Mutations in a minibinder against ferredoxin

The target is ferredoxin from Actinomycetota.

Target sequence: MTVRLRVDWPDCRARGLCHEVLPELVDLDEWGYPVITGEVTPELLADARVAVRMCPRLALRLVT

Starting binder sequence: SPDERLERRVYIAAMRAWMRMLRVEYREAGELKTKSGRARFERSIRRFKRWIRRVRSGEMKPPTTVAWLKEIKNPDYRRIFKEILAQ

Co-folded model of the target and the binder:
Amino acid sequence: MTVRLRVDWPDCRARGLCHEVLPELVDLDEWGYPVITGEVTPELLADARVAVRMCPRLALRLVT
Amino acid sequence: SPDERLERRVYIAAMRAWMRMLRVEYREAGELKTKSGRARFERSIRRFKRWIRRVRSGEMKPPTTVAWLKEIKNPDYRRIFKEILAQ
């Protein structure tokens, strides 16, 4: 079973907060938009859940 | 300016709320029971505390602006904003 982060691009406003919480999986491009660099490992699941909950636009989702 | 002061207060309050949510998520995942999980939690907390210090001192502007407060969809931020205005 694979857990991944997805960005709902129409909702994203490039605030970069997901990078602050989860730099292990989220980089920022030159415009400040998230770049997801890998799947969510079990060790990172708690951080990923916080990143989803912290997004001001609710533009992040965990998908299986 | 008054807008910049409000922006800093909202950002700091949000970072504190995020640290509380992080502890809950780590606890529910059982991560606080392992040495590696506690280490990851503490590193994240130190990152948030460093950001708060830099914003409070003026060394750094928050990565958000007052404009994004008007575009917030997440009710957690709206709750934080209301709490600050009541002070």

All structures and binding outcomes here are computed predictions, and none comes from an assay.

How would you describe the impact of E25D and K73Y on binding, with the starting design as the reference?

Result: Negative, most likely. In the reference, binder E25 in helix 1 forms a salt bridge with target R53, and the binder's loop residue K73 forms one with target D11. Aspartate shortens the first side chain and tyrosine removes the charge of the second, so both pairings may suffer. The mutant cannot be placed reliably on the target.

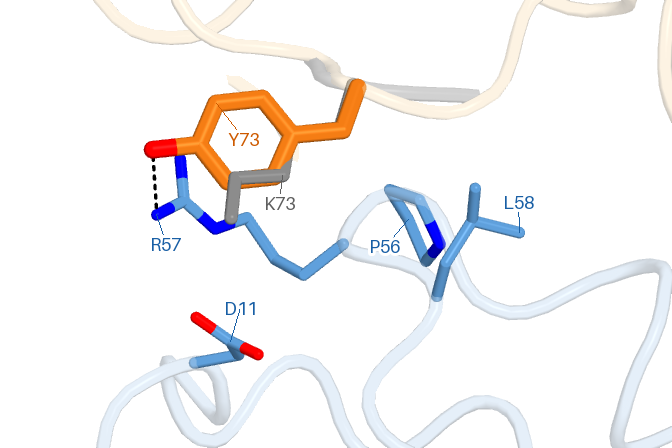
K73Y near target D11, P56 and R57, with the old side chain gray, the new one orange and target residues blue. Here and below, any dashes link polar atoms that lie close in one sampled model; some don't hold up in repeat predictions, and the text doesn't count them.

Is the interaction with the target likely to be reinforced by E25D, Y26R and N74V?

Result: No, likely undermined severely. Besides shortening E25, the mutant replaces binder Y26 in helix 1, which hydrogen-bonds to target D47, and the loop residue N74, which bonds to the backbone of target R53 and C55. Valine's side chain cannot make such bonds, but the mutant's position is uncertain and no one mutation can be blamed.

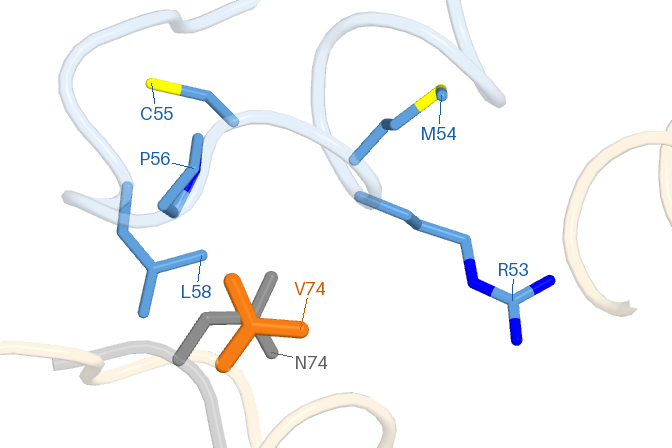
N74V beside target R53, C55 and P56.

Choose one label for L22F, F48V and D76E together: beneficial, detrimental, or neutral?

Result: Strongly detrimental, as predicted. Binder L22 in helix 1 rests against target V50, and binder F48 in helix 2 against target V21 and M54, while binder D76 in helix 4 only grazes target R53. Resizing the nonpolar side chains may spoil their fit, though no dependable complex emerges to show it.

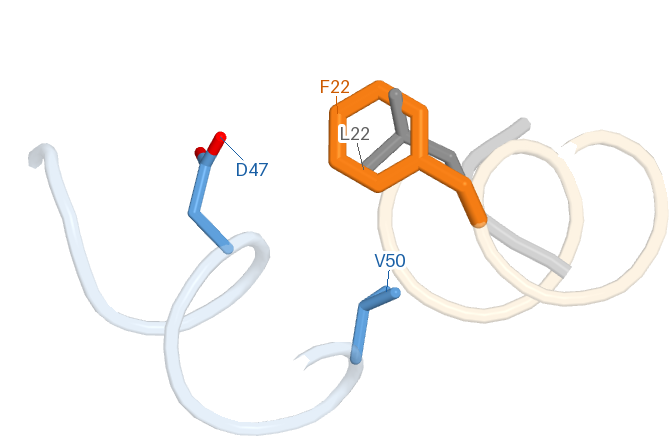
L22F near target D47 and V50, with the mutant overlaid on the reference pose.

Were the binder to carry N74F, how would it fare against the target?

Result: Likely worse than the reference. Binder N74 lies against target P56 and L58 while hydrogen-bonding to the nearby target backbone. Phenylalanine adds bulk and has no polar group, which probably explains the setback, although its contacts cannot be assigned.

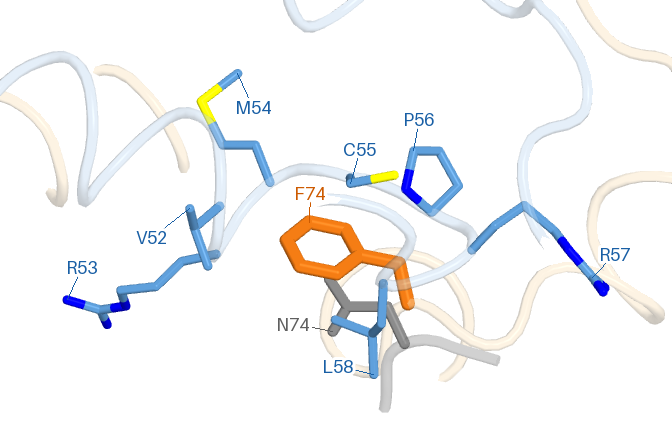
N74F among target R53, C55, P56 and L58, overlaid on the reference pose.

How would you describe the impact of E31D and E71L on binding?

Result: Negative, most likely. The binder's loop residue E31 only skims target P42 and E43, whereas binder E71 in helix 3 pairs with target R15. Leucine cannot keep that salt bridge, a plausible cause, but the mutations come together and the resulting complex is uncertain.

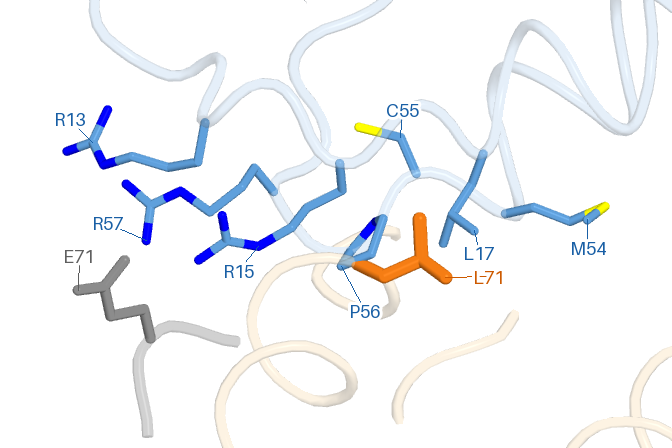
E71L near target R15 and R57, overlaid on the reference pose.

Is the interaction likely to be reinforced by L22F, I72K and Y77M?

Result: No, likely undermined. Binder Y77 in helix 4 contacts target M54 and P56 and hydrogen-bonds to the M54 backbone, and methionine lacks both its ring and its hydroxyl. The mutant also enlarges L22 and puts a charge at loop position 72, close to target P56. With no reliable placement, any of these could be responsible.

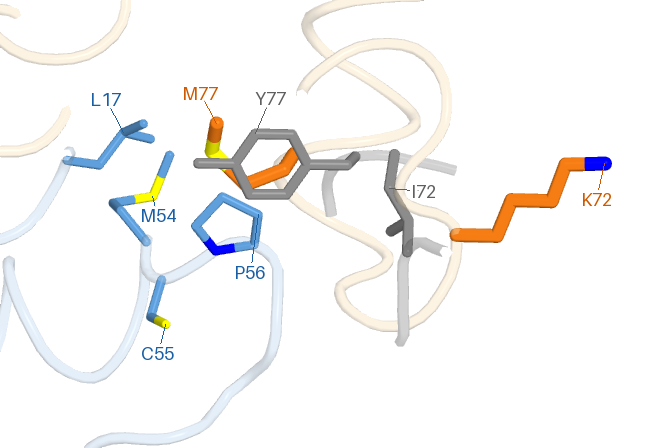
Y77M and I72K around target M54 and P56.

Which label fits Y26E: beneficial, detrimental, or neutral?

Result: Detrimental, by a large predicted margin. Binder Y26 covers target A46 and D47 and hydrogen-bonds to the latter. Glutamate gives up the ring and would bring a negative charge beside that aspartate, which may be why the mutant finds no well-defined position.

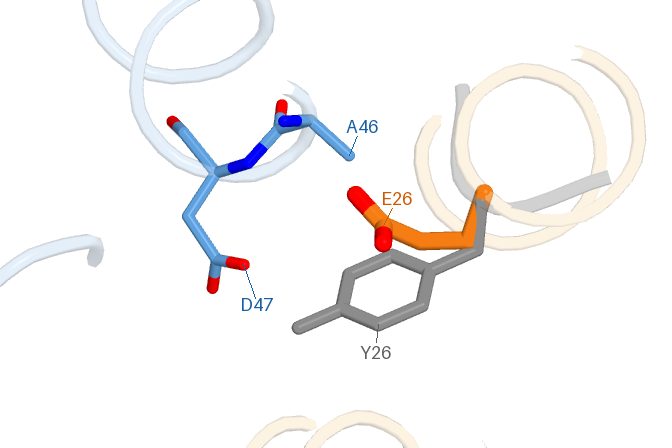
Y26E beside target A46 and D47, overlaid on the reference pose.

Were the binder to carry Y77I, how would it fare?

Result: Likely worse than the reference, which is still the starting design. Isoleucine is nonpolar but cannot reproduce the tyrosine's hydrogen bond to the backbone of target M54. The new contacts are uncertain, yet the outcome suggests that hydrophobicity alone is not enough here.

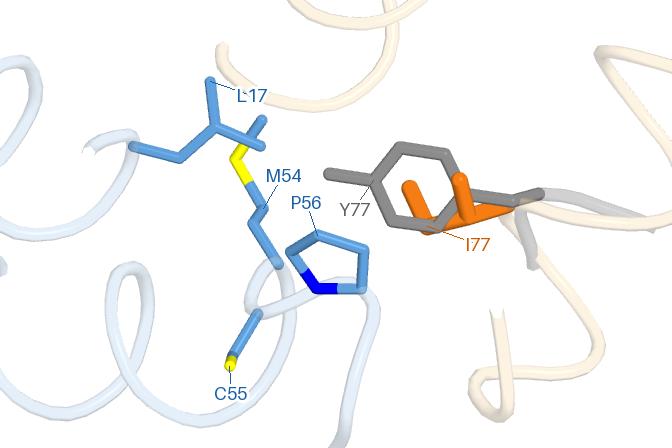
Y77I near target M54 and P56.

How would you describe the impact of W68E on binding?

Result: Strongly positive, most likely. Binder W68 in helix 3 leans on target R15 and P56, and glutamate instead forms a salt bridge with R15. Binder P63 and D76 gain contact with target L17 and R53, respectively. The charge pairing and these shifts apparently outweigh the loss of backbone hydrogen bonds at binder E71 and K73, and of K73's bridge to target D11. This mutant becomes the reference.

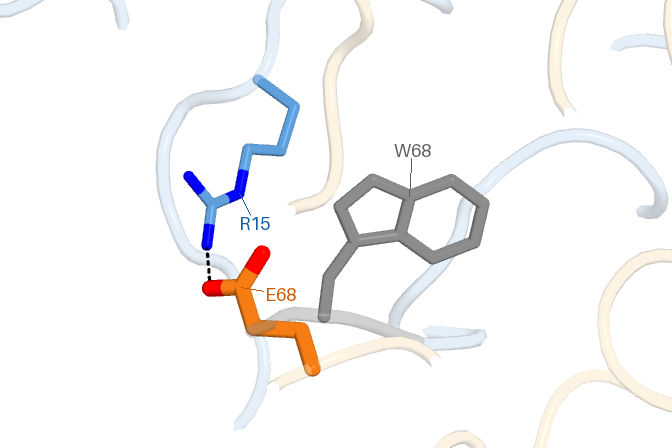
W68E beside target R15, with the old binder overlaid on the new pose.

Is the interaction likely to be reinforced by M21F, R47K and E68D?

Result: No, likely undermined. Binder R47 in helix 2 bonds to the backbone of target V21, touches target P23 and pairs with target E24. Lysine makes only backbone bonds, and binder R43 also loses its bridge to E24. Those losses may be the cause, since binder D68 still pairs with target R15 and binder F21 in helix 1 adds contact with target V50.

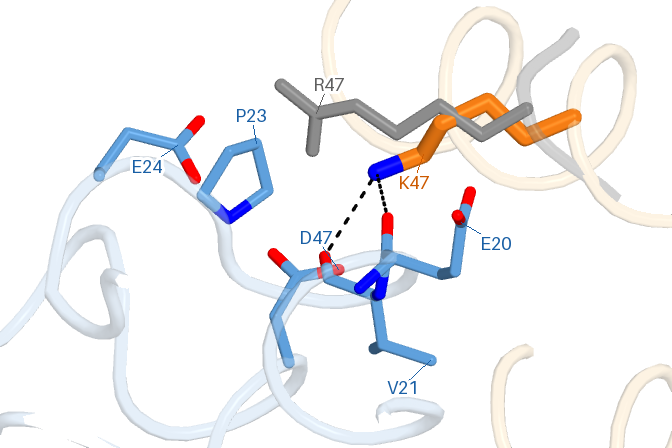
R47K near target E20, V21, P23 and E24.

Choose one label for R47A: beneficial, detrimental, or neutral?

Result: Predicted to be highly detrimental. Alanine loses the arginine's contacts with target V21, P23 and E24 and merely brushes target E20. Binder R43 and R50 find new salt bridges to target D47 and E20, but these seem a poor substitute for a long, charged side chain at position 47.

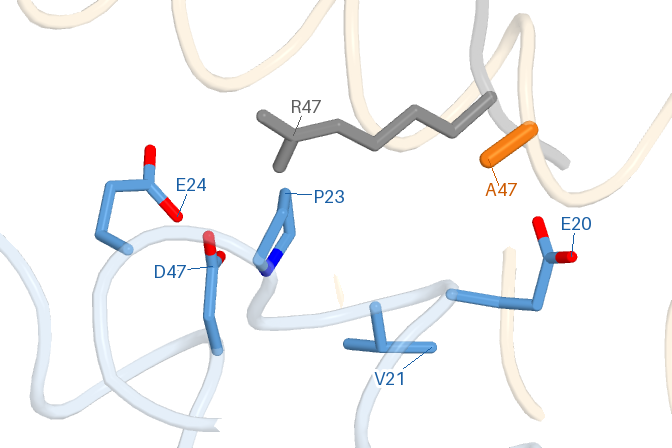
R47A beside target E20, V21, P23 and E24.

Were the binder to carry Y26V, R40H and S44N, how would it fare?

Result: Likely far worse than the reference. Binder Y26 and the helix 2 residue S44 both hydrogen-bond to target D47, while binder R40 lies against target E43. Disturbing the bonds to D47 is a reasonable explanation, consistent with Y26E, but the mutant's arrangement is too uncertain to confirm it.

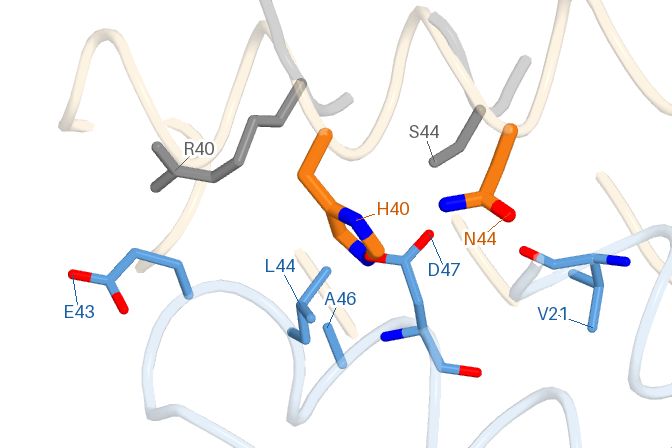
R40H and S44N near target E43 and D47, overlaid on the reference pose.

How would you describe the impact of E25V, E68D and Y77I on binding?

Result: Very negative, most likely. Binder V25 trades a salt bridge with target R49 for nonpolar contact with target V50 and M54. Binder D68 no longer holds target R15, and binder I77 touches target M54 without the hydrogen bond. These polar losses may add up, even though binder E71 and K73 recover earlier contacts.

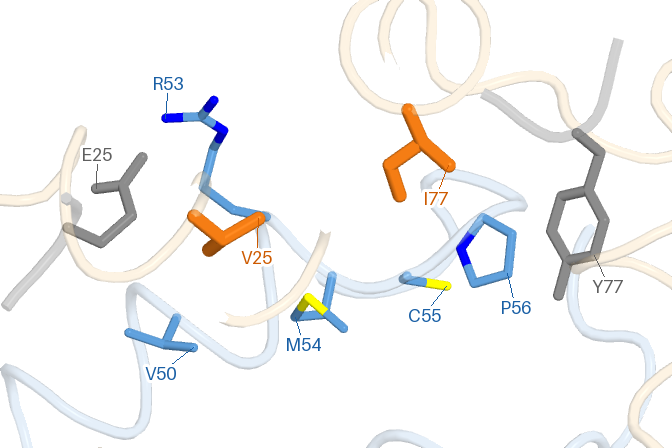
E25V and Y77I near target V50, M54 and P56, with the old binder overlaid on the new pose.

Is the interaction likely to be reinforced by Y11W, S44I and N74L?

Result: No, likely undermined badly. Binder Y11 in helix 1 hardly reaches target L17, but binder S44 and N74 hydrogen-bond to target D47 and the target backbone, respectively. Their nonpolar replacements cannot, which may account for the drop. No trustworthy complex is obtained.

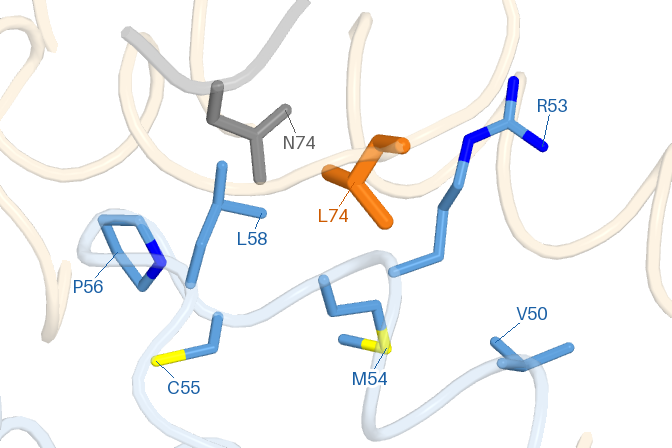
N74L near target R53, C55 and P56, overlaid on the reference pose.

Which label fits W51M: beneficial, detrimental, or neutral?

Result: Beneficial, by a large predicted margin. Binder W51 in helix 2 sits against target E20 and V21 and hydrogen-bonds to E20. Methionine keeps the packing without the bond, while binder M15 gains contact with target M54 and binder R47 with target V21. A slimmer, flexible side chain may let the surfaces settle together. W51M joins the reference.

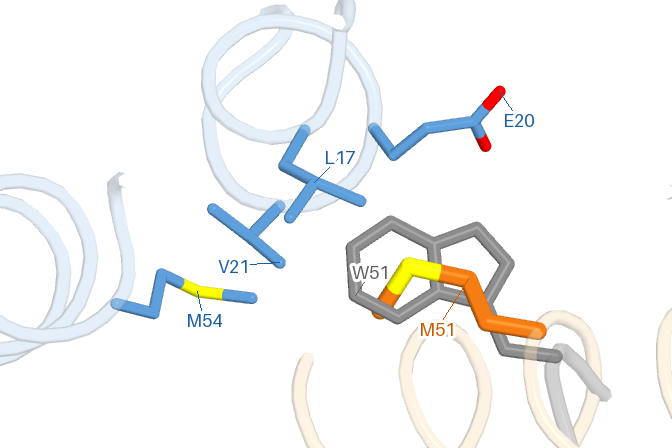
W51M beside target E20 and V21.

Were the binder to carry R47V and F48K, how would it fare?

Result: Likely worse than the reference. Binder V47 loses the salt bridge to target E24 and the backbone bond to target V21. Binder K48 still reaches V21 but loses target M54, and its charge probably suits this nonpolar patch poorly. Extra packing by binder W18 does not make up the difference.

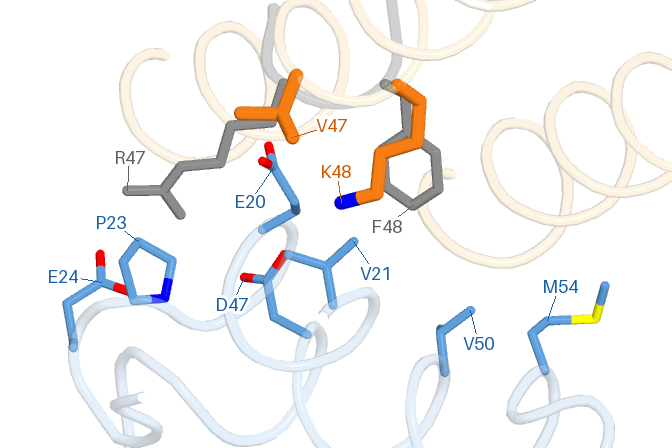
R47V and F48K near target V21, E24 and M54.

How would you describe the impact of M15I and W18A on binding?

Result: Positive, most likely. Both helix 1 positions touch target M54 before and after. Binder M60 and P63 gain contact with target E20 and P56, and binder Y77 regains its bond to the M54 backbone. Removing bulk may allow a closer fit, though neither mutation is tested alone. Both are carried forward.

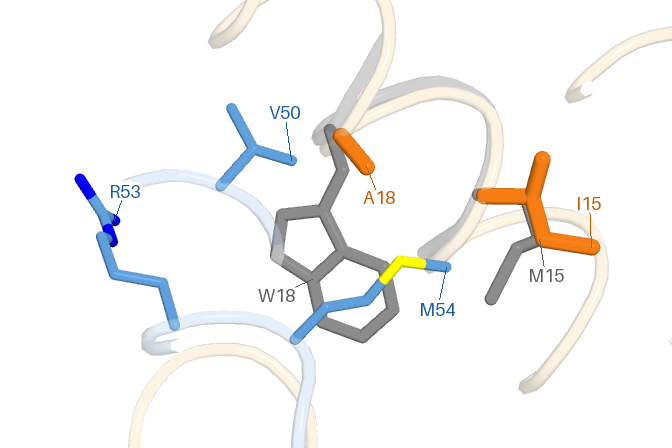
W18A and M15I near target V50, R53 and M54.

Is the interaction likely to be reinforced by Y11F, M60L and T64F?

Result: Yes, likely reinforced. Binder F11 still meets target L17, and the loop residues L60 and F64 still meet target E20 and P56, so their contacts do not explain the gain. Elsewhere, binder M21 and I72 pick up target R49 and P56, and binder K73 again pairs with target D11, which may help. All three mutations are kept.

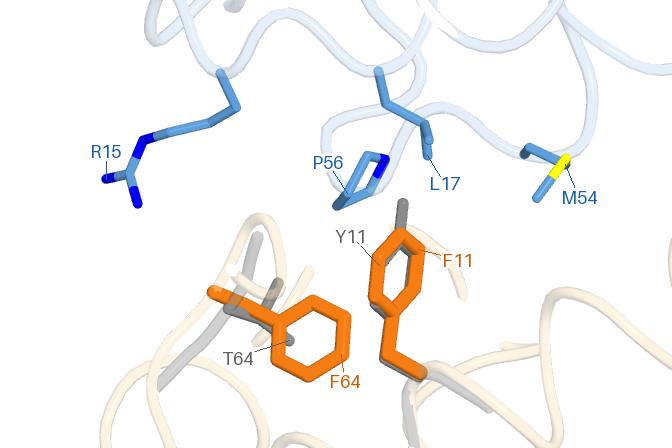
Y11F and T64F near target L17 and P56.

The best design overall carries Y11F, M15I, W18A, W51M, M60L, T64F and W68E. It is predicted to bind far better than the start, with a confidently modelled interface.

Final binder sequence: SPDERLERRVFIAAIRAAMRMLRVEYREAGELKTKSGRARFERSIRRFKRMIRRVRSGELKPPFTVAELKEIKNPDYRRIFKEILAQ

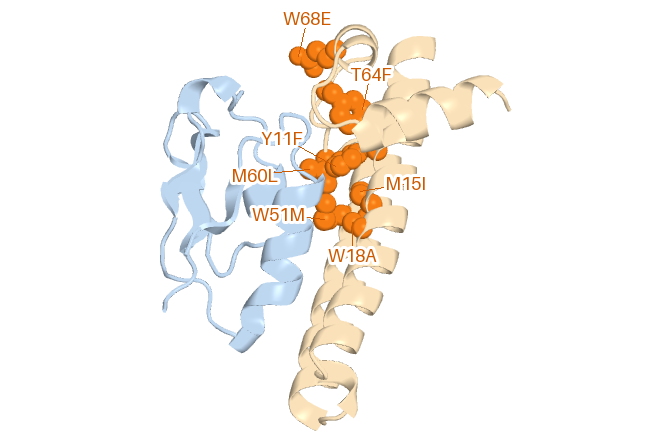
The final complex, with the target pale blue, the binder pale orange and side chains that differ from the start as orange spheres.

The predictions favor a binder that matches the target's charges with long side chains: binder E68 for target R15, R47 for target E24, E25 for target R49 and K73 for target D11. They also favor hydrogen bonds from binder Y26 and S44 to target D47, and from binder N74 and Y77 to the target backbone between R53 and C55. Single mutations give the clearest support at binder positions 26, 47, 68, 74 and 77.

Against target L17, V21, V50, M54 and P56, the favored binder residues are nonpolar, including F11, A18, L22, F48 and F64, with a flexible methionine at 51. The predictions argue against tryptophan at binder positions 51 and 68, and possibly 18, as well as an acid at 26, a shorter side chain at 47, and nonpolar replacements for N74 or Y77.